Mutating a minibinder against a DUF5615 domain-containing protein

The starting design is a 94-residue minibinder that rests its third and fourth helices against a DUF5615 domain-containing protein from Cyanobacteriota. Every structure and every verdict on binding here comes from computation, not experiment.

Target sequence, possibly one domain of the protein: MIILLDENLLSKKLKQPFLNQGYEVYNVNDMGWRGLKDKEIINLAENHPFDVFITADKNLPYQQNLSNSSLKVIVLNTSSTNPKHILPLIQKVSRLINDVALGVVLIDDTGNITKFEFQ

Starting design: MEEAIREIERIIAEAREYLRNIDGLTARELLDGLRDWKERGERIVAGMPERFQRMFNAIAFDPILEKNGTKEAIAANIRIFIVGLERLAAALRQ

Folding the sequences together gives this model.
Amino acid sequence: MIILLDENLLSKKLKQPFLNQGYEVYNVNDMGWRGLKDKEIINLAENHPFDVFITADKNLPYQQNLSNSSLKVIVLNTSSTNPKHILPLIQKVSRLINDVALGVVLIDDTGNITKFEFQ
Amino acid sequence: MEEAIREIERIIAEAREYLRNIDGLTARELLDGLRDWKERGERIVAGMPERFQRMFNAIAFDPILEKNGTKEAIAANIRIFIVGLERLAAALRQ
Repeated sequence: MIILLDENLLSKKLKQPFLNQGYEVYNVNDMGWRGLKDKEIINLAENHPFDVFITADKNLPYQQNLSNSSLKVIVLNTSSTNPKHILPLIQKVSRLINDVALGVVLIDDTGNITKFEFQ
Repeated sequence: MEEAIREIERIIAEAREYLRNIDGLTARELLDGLRDWKERGERIVAGMPERFQRMFNAIAFDPILEKNGTKEAIAANIRIFIVGLERLAAALRQ
């Protein structure tokens, strides 16, 4: 499983939970994609062998039509992207990521999962 | 299919060798390698069923690396390209 972390998740500490599960993980900076718009990053991720894209951008599902994408998108519905705050959420995500369905899901600070419904 | 798989495996071995020797290579040399492997891969899949062509095209070389690519970013893209080729070879064996 190969995971892409968005620009709002650049702390190296956020990679470790995925590495501990035996996954490969890169962020947009590792790929040389820093500064690209969300649409460009998603298109690149779909055209690379990434399985999952993880972002803290709550607006992304409303701005992008991902209903036909082969990419799993996880949106972290969290109050802060400070690494100390978000790391416990990232650890929960790392344990359940293989069971997340295709499409877009939101996961909040309590670990509740909501599938995004496109209109 | 067996000849195509051998050619894909040859590309993988070359890409791994580039990564092993990365300290002796420039960013331009790494990019030239990616460009060559993409062109060879396109020729390999051109006579195959459309699903295999789509699988290879999903392993896109991105021109943004020519403008913004550090050696480290290009190496990350080569590692991802290798995984994509391994998945294609596995699909061809089925």

On binder helix 4, I80 sits in a largely hydrophobic patch formed by target I2, Y26, M31, H48, P49 and F50. Beside it, A76 lies against target Y26 and V83 against target I2. N77 hydrogen-bonds to target H48 and the backbone of target M31, while R87 bonds to the backbone of target P49 and forms a salt bridge with target D51. On helix 3, the backbones of A58 and A60 bond to target H48 and N47, D62 meets target L44, and I64 meets target L36.

Each variant is made from, and compared with, the parent sequence, meaning the best design so far. Residues belong to the binder unless marked as the target's.

1. What happens with L to V at position 65 and N to M at position 77? Result: The variant underperforms the parent sequence in silico and has no reliable bound model. Methionine cannot reproduce the hydrogen bonds from N77 to target M31 and H48, a likely cost, although replacing L65, which grazes target M31, may also matter.

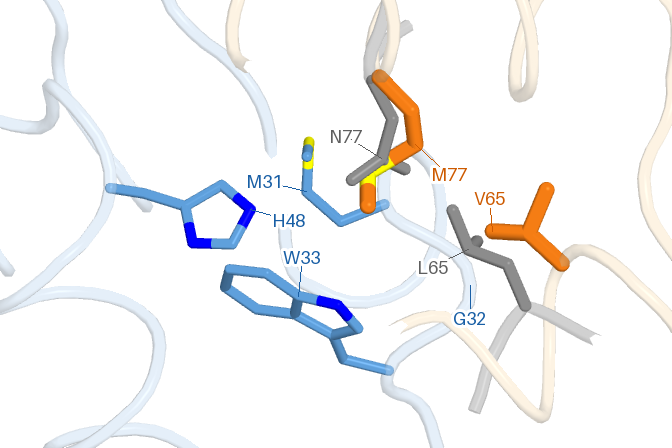
N to M at position 77 and L to V at position 65 near target M31, G32, W33 and H48, with old side chains gray, new ones orange and target residues blue. These views use one predicted model apiece and draw its polar contacts as dashes; the text counts only contacts that most of the models share.

2. How does the design fare with N to D at position 77 and R to E at position 87? Result: It underperforms in silico, and its placement is uncertain. Aspartate lacks the amide donor that N77 offers the target M31 backbone, and glutamate puts a like charge where R87 pairs with target D51. Either could be responsible.

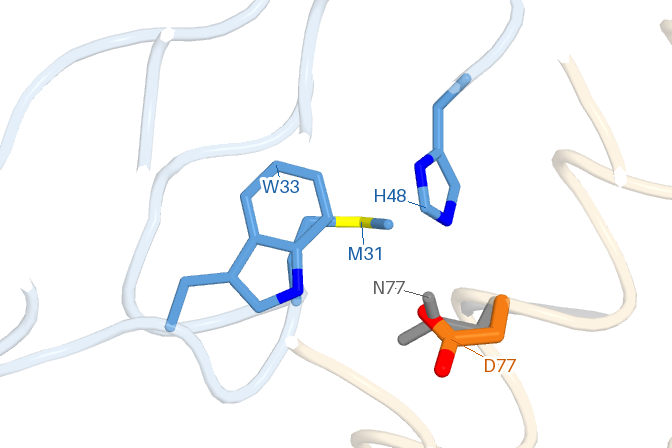
N to D at position 77, overlaid on the earlier pose, with target M31, W33 and H48.

3. What follows from I to V at position 80 and F to H at position 81? Result: This pair outperforms the parent sequence in silico and is carried forward. The smaller valine reaches the same hydrophobic patch as isoleucine, and H81 brushes target H48, whereas F81 has no stable contact. Neither mutation can be credited alone.

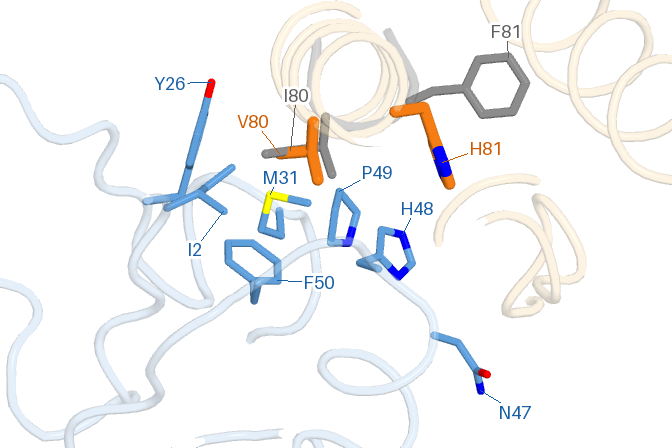
I to V at position 80 and F to H at position 81, with target I2, Y26, M31, H48, P49 and F50.

4. What about A to I at position 76 with N to V at position 77? Result: In silico, the variant underperforms by a wide margin. With no dependable pose, the reasons are inferred: valine cannot make the side-chain hydrogen bonds to target M31 and H48, and isoleucine may crowd target Y26.

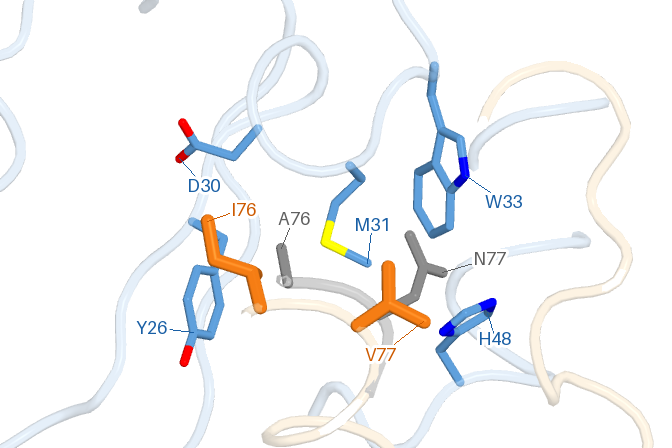
A to I at position 76 and N to V at position 77, with target Y26, M31 and H48.

5. What does A to E at position 73 do? Result: It underperforms heavily in silico, leaving no trustworthy pose. A73, on helix 4, lightly touches target D30, M31 and G32. Glutamate may be too long for that space, or be repelled by target D30.

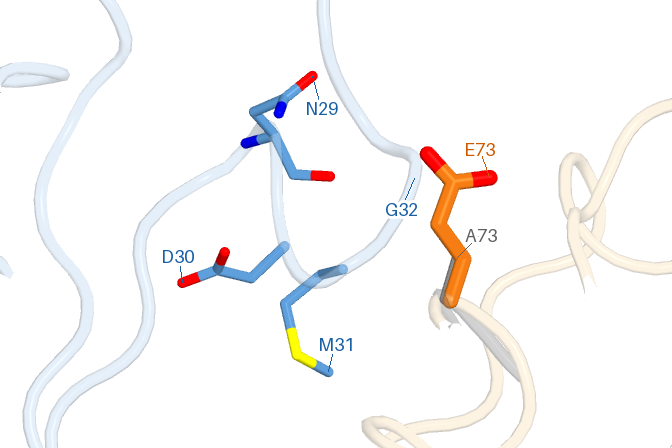
A to E at position 73, overlaid on the earlier pose, with target N29, D30, M31 and G32.

6. How does A to Y at position 76 compare? Result: Tyrosine underperforms alanine in silico, and the binder cannot be placed reliably. The alanine methyl group already reaches target Y26, so there is probably little room for an aromatic ring.

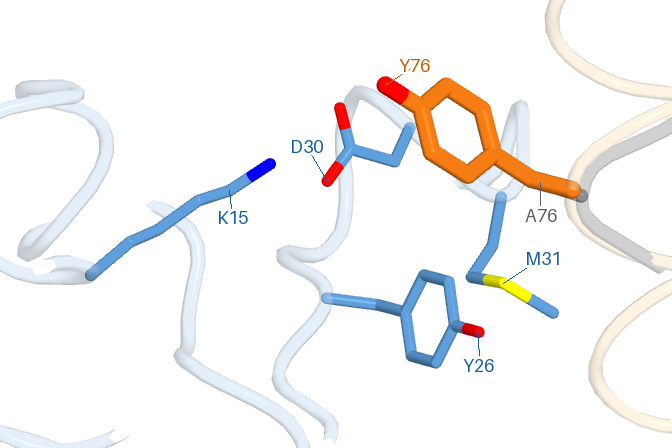
A to Y at position 76, with target K15, Y26, D30 and M31.

7. What comes of V to A at position 80 and H to S at position 81? Result: The pair greatly underperforms in silico, with no convincing bound model. Alanine probably underfills the hydrophobic patch that valine covers, and serine may fall short of target H48. The two effects are not separated.

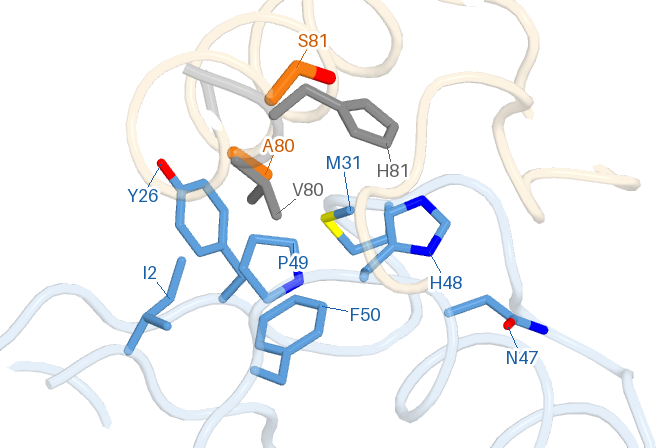
V to A at position 80 and H to S at position 81, overlaid on the earlier pose, with target I2, Y26, M31, H48 and F50.

8. What is the effect of F to Q at position 61? Result: The variant outperforms in silico and becomes the parent sequence. Neither residue at this helix 3 position holds a steady target contact, and N77 loses its hydrogen bond to target H48, so the contacts do not explain the gain.

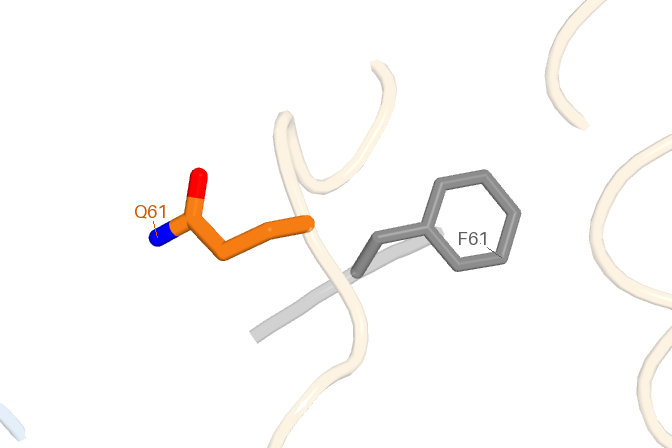
F to Q at position 61, with no target residue near enough to draw.

9. How do R to A at position 10 and I to L at position 74 fare? Result: Together they underperform in silico. These positions, on helices 1 and 4, have no lasting target contact before or after. A58 gains packing against target N47 and D62 gains hydrogen bonds to target W33 and H48, which leaves the decline unexplained.

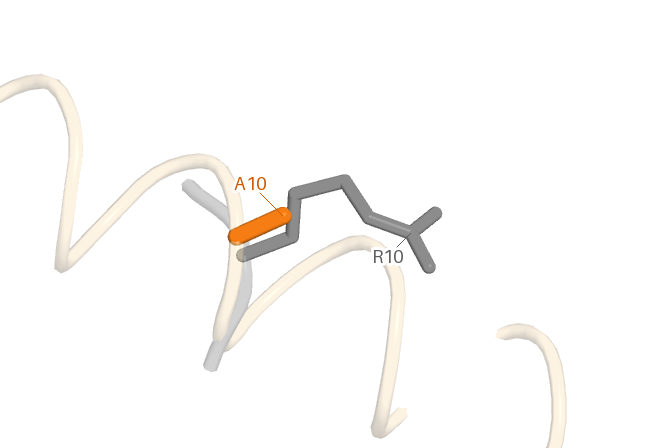
R to A at position 10, with no target residue within drawing range.

10. What happens with R to A at position 54 and V to W at position 80? Result: This variant underperforms sharply in silico and finds no reliable pose. Tryptophan is plausibly too large for the patch that accepts valine or isoleucine. Removing R54, which skims target E46 and N47 from helix 3, could contribute.

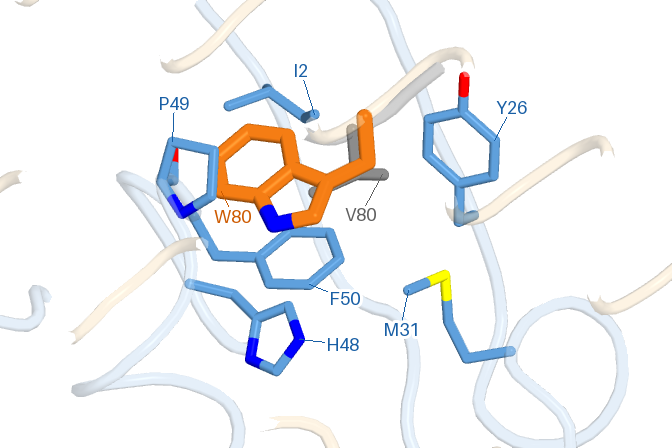
V to W at position 80, overlaid on the earlier pose, with target I2, Y26, M31, H48, P49 and F50.

11. What about L to H at position 65 with G to Q at position 84? Result: The combination underperforms in silico. On helix 4, Q84 rests against target P49, which glycine only grazes, while H65 loses leucine's light contact with target M31. Added packing evidently does not guarantee improvement, though either mutation could carry the cost.

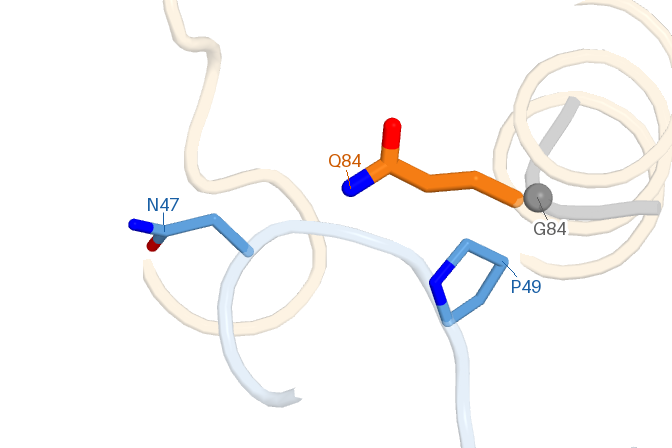
G to Q at position 84, with target N47 and P49.

12. What follows from A to K at position 76 and N to I at position 77? Result: In silico, the design underperforms severely, and its pose is unresolved. Isoleucine cannot keep the hydrogen bond to the target M31 backbone, and lysine brings length and charge beside target Y26. Both are plausible causes.

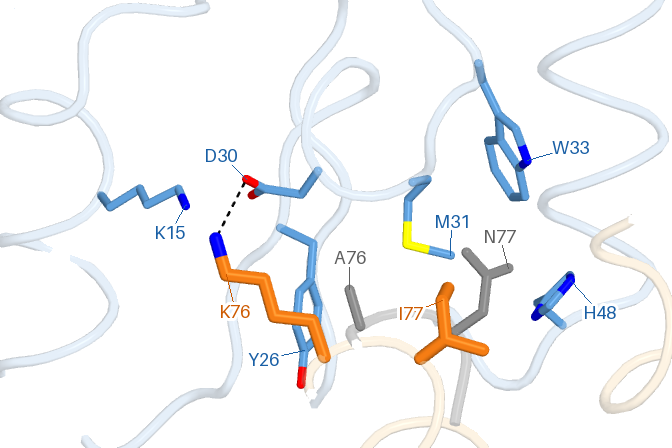
A to K at position 76 and N to I at position 77, with target K15, Y26, M31 and H48.

13. What does R to W at position 87 do? Result: Tryptophan underperforms arginine by a large margin in silico, giving no dependable complex. R87 pairs with target D51 and bonds to the target P49 backbone. A bulky neutral ring cannot form that salt bridge, which suggests that the positive charge matters.

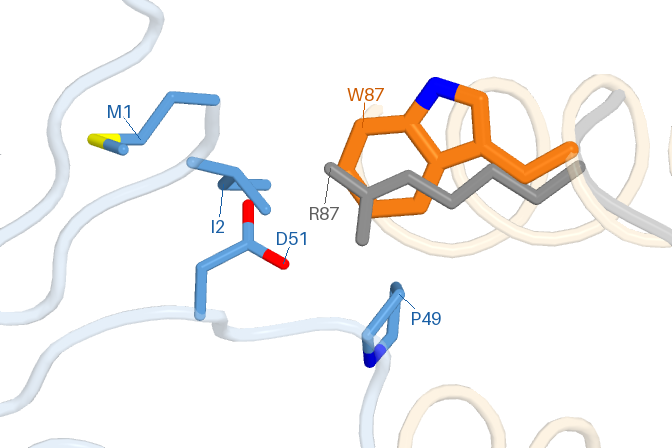
R to W at position 87, overlaid on the earlier pose, with target M1, I2, P49 and D51.

14. How do I to G at position 64 and G to N at position 84 compare? Result: They strongly underperform the parent sequence in silico, with no secure placement. Glycine removes the side chain lying against target L36 and may loosen helix 3, while asparagine adds bulk near target P49. Their separate effects are unknown.

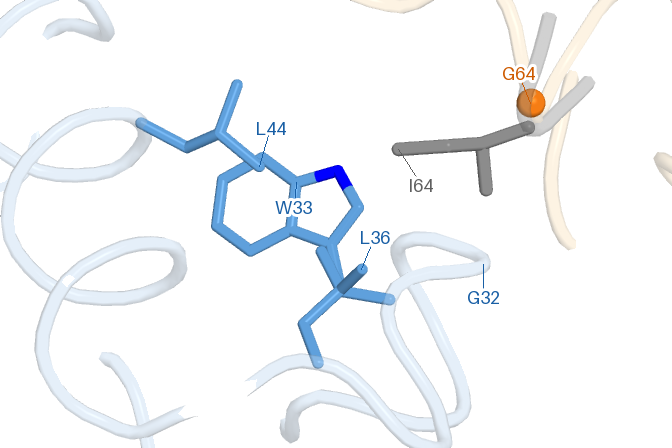
I to G at position 64, with target G32, W33, L36 and L44.

15. What comes of D to T at position 62 and V to R at position 83? Result: The variant outperforms in silico, and both mutations are kept. R83 preserves valine's contact with target I2 and adds packing and a salt bridge with target E24. Its hydrocarbon stem and charged tip seem suited to these neighboring strand residues. Elsewhere, I64 gains contact with target L44, and R87 with target I2. Position 62 has no steady contact in either the parent sequence or the variant, but may still contribute.

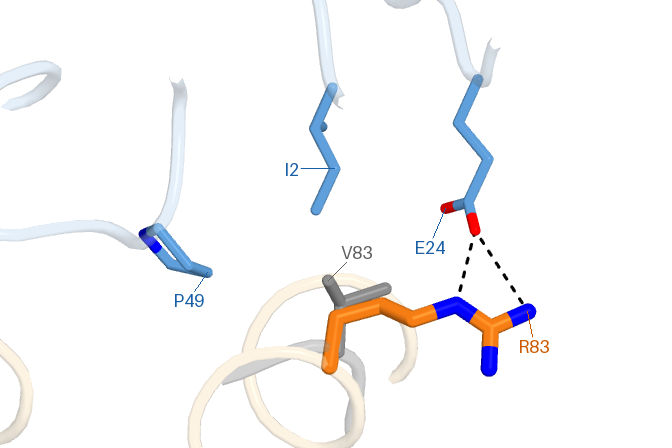
V to R at position 83, with target I2, E24 and P49.

16. What is the effect of L to I at position 65? Result: Isoleucine underperforms leucine in silico. It lies against target G32, whereas leucine brushes target M31. The contacts offer no clear cause, though branching next to the backbone may suit this helical position less well.

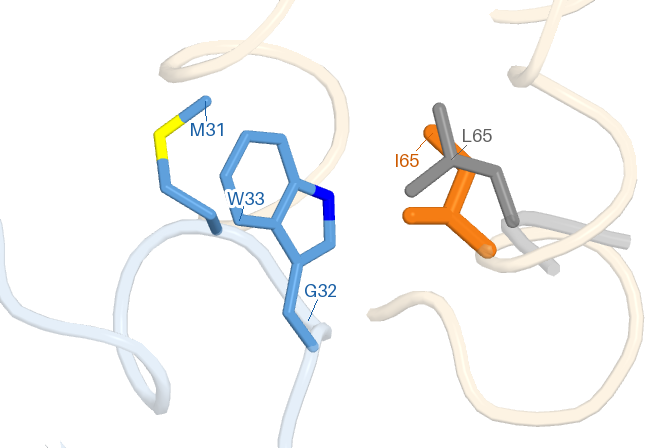
L to I at position 65, with target M31, G32 and W33.

17. What if L to I at position 65 comes with E to N at position 66? Result: The pair underperforms the parent sequence by far in silico. I65 only skims target M31 and G32, and N66, like E66, has no stable contact. The binder shifts, parting I64 from target L36 and L44 and R87 from target I2, which may account for the drop.

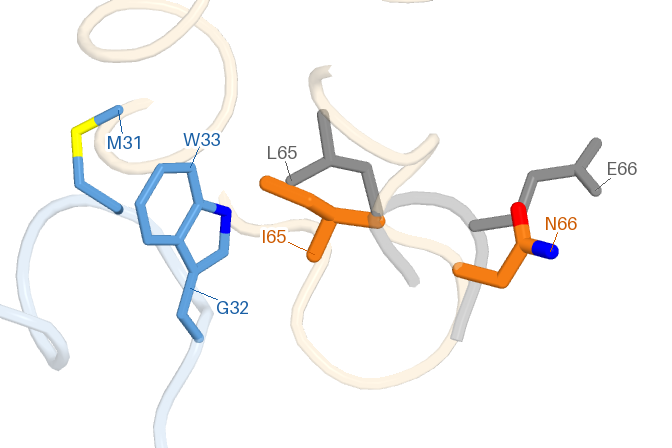
L to I at position 65 and E to N at position 66, with target M31, G32 and W33.

18. What if P to L at position 63 comes with E to N at position 66? Result: The pair outperforms by far in silico and enters the parent sequence. N66 hydrogen-bonds to the target M31 backbone, a contact E66 lacks. Position 63 has no steady contact either way, but removing proline may let helix 3 settle differently. A58, Q61 and L65 gain packing against target N47, L44 and L36, respectively, while I64 leaves target L36 and L44 and R87 leaves target I2. Given variant 17, the value of N66 appears to depend on its neighbors.

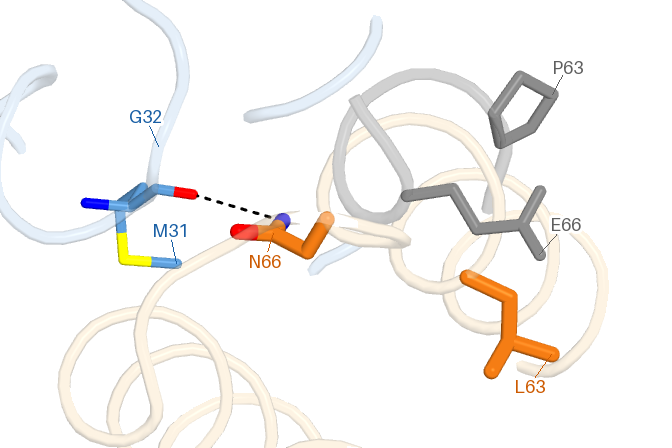
E to N at position 66 and P to L at position 63, with target M31 and G32.

19. How does the design fare with M to H at position 55 and L to F at position 65? Result: It roughly matches the parent sequence in silico, and neither mutation is kept. F65 covers target L36 and L44 as leucine does. On helix 3, H55 loses methionine's faint contacts with target N47 and H48, and H81 on helix 4 loses a hydrogen bond to target H48. Phenylalanine seems tolerated, although opposing effects could cancel.

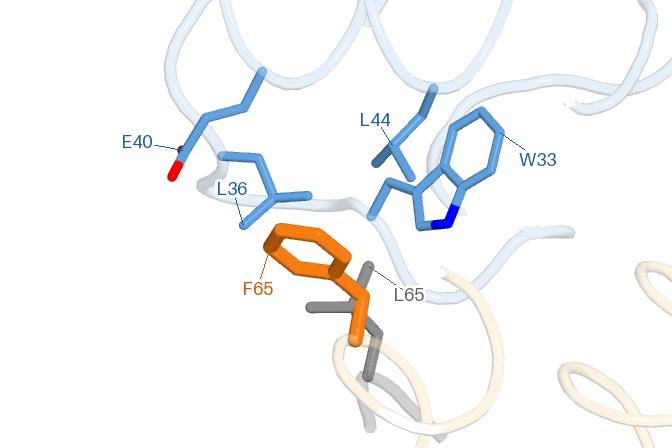
L to F at position 65, with target W33, L36, E40 and L44.

The best design is variant 18, which far outperforms the starting design in silico. Its new residues are Q61, T62, L63, N66, V80, H81 and R83.

Final design: MEEAIREIERIIAEAREYLRNIDGLTARELLDGLRDWKERGERIVAGMPERFQRMFNAIAQTLILNKNGTKEAIAANIRVHIRGLERLAAALRQ

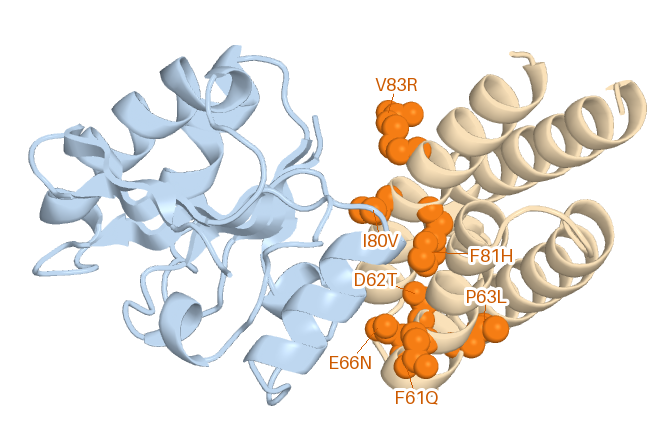
The whole final complex, with the target pale blue, the binder pale orange and side chains that differ from the start as orange spheres.

The predictions favor a compact hydrophobic center ringed by polar contacts. On helix 4, that means a medium aliphatic residue such as valine at position 80, a small one at 76 against target Y26, and alanine over glutamate at 73. In the confidently modelled final interface, N77 bonds to the target M31 backbone and joins H81 in bonding to target H48, while arginines at 83 and 87 pair with target E24 and D51.

On helix 3, the predictions favor leucine, or perhaps phenylalanine, at 65 against target L36 and L44, and asparagine at 66, alongside L63, to reach the target M31 backbone. R54 and A58 rest on target N47, Q61 meets target L44, and T62 bonds to target H48. The predictions disfavor bulk at 76, isoleucine at 65 and loss of arginine at 87. On the weaker evidence of paired mutations, they also disfavor replacing N77, putting glycine at 64, and making position 80 very small or very large.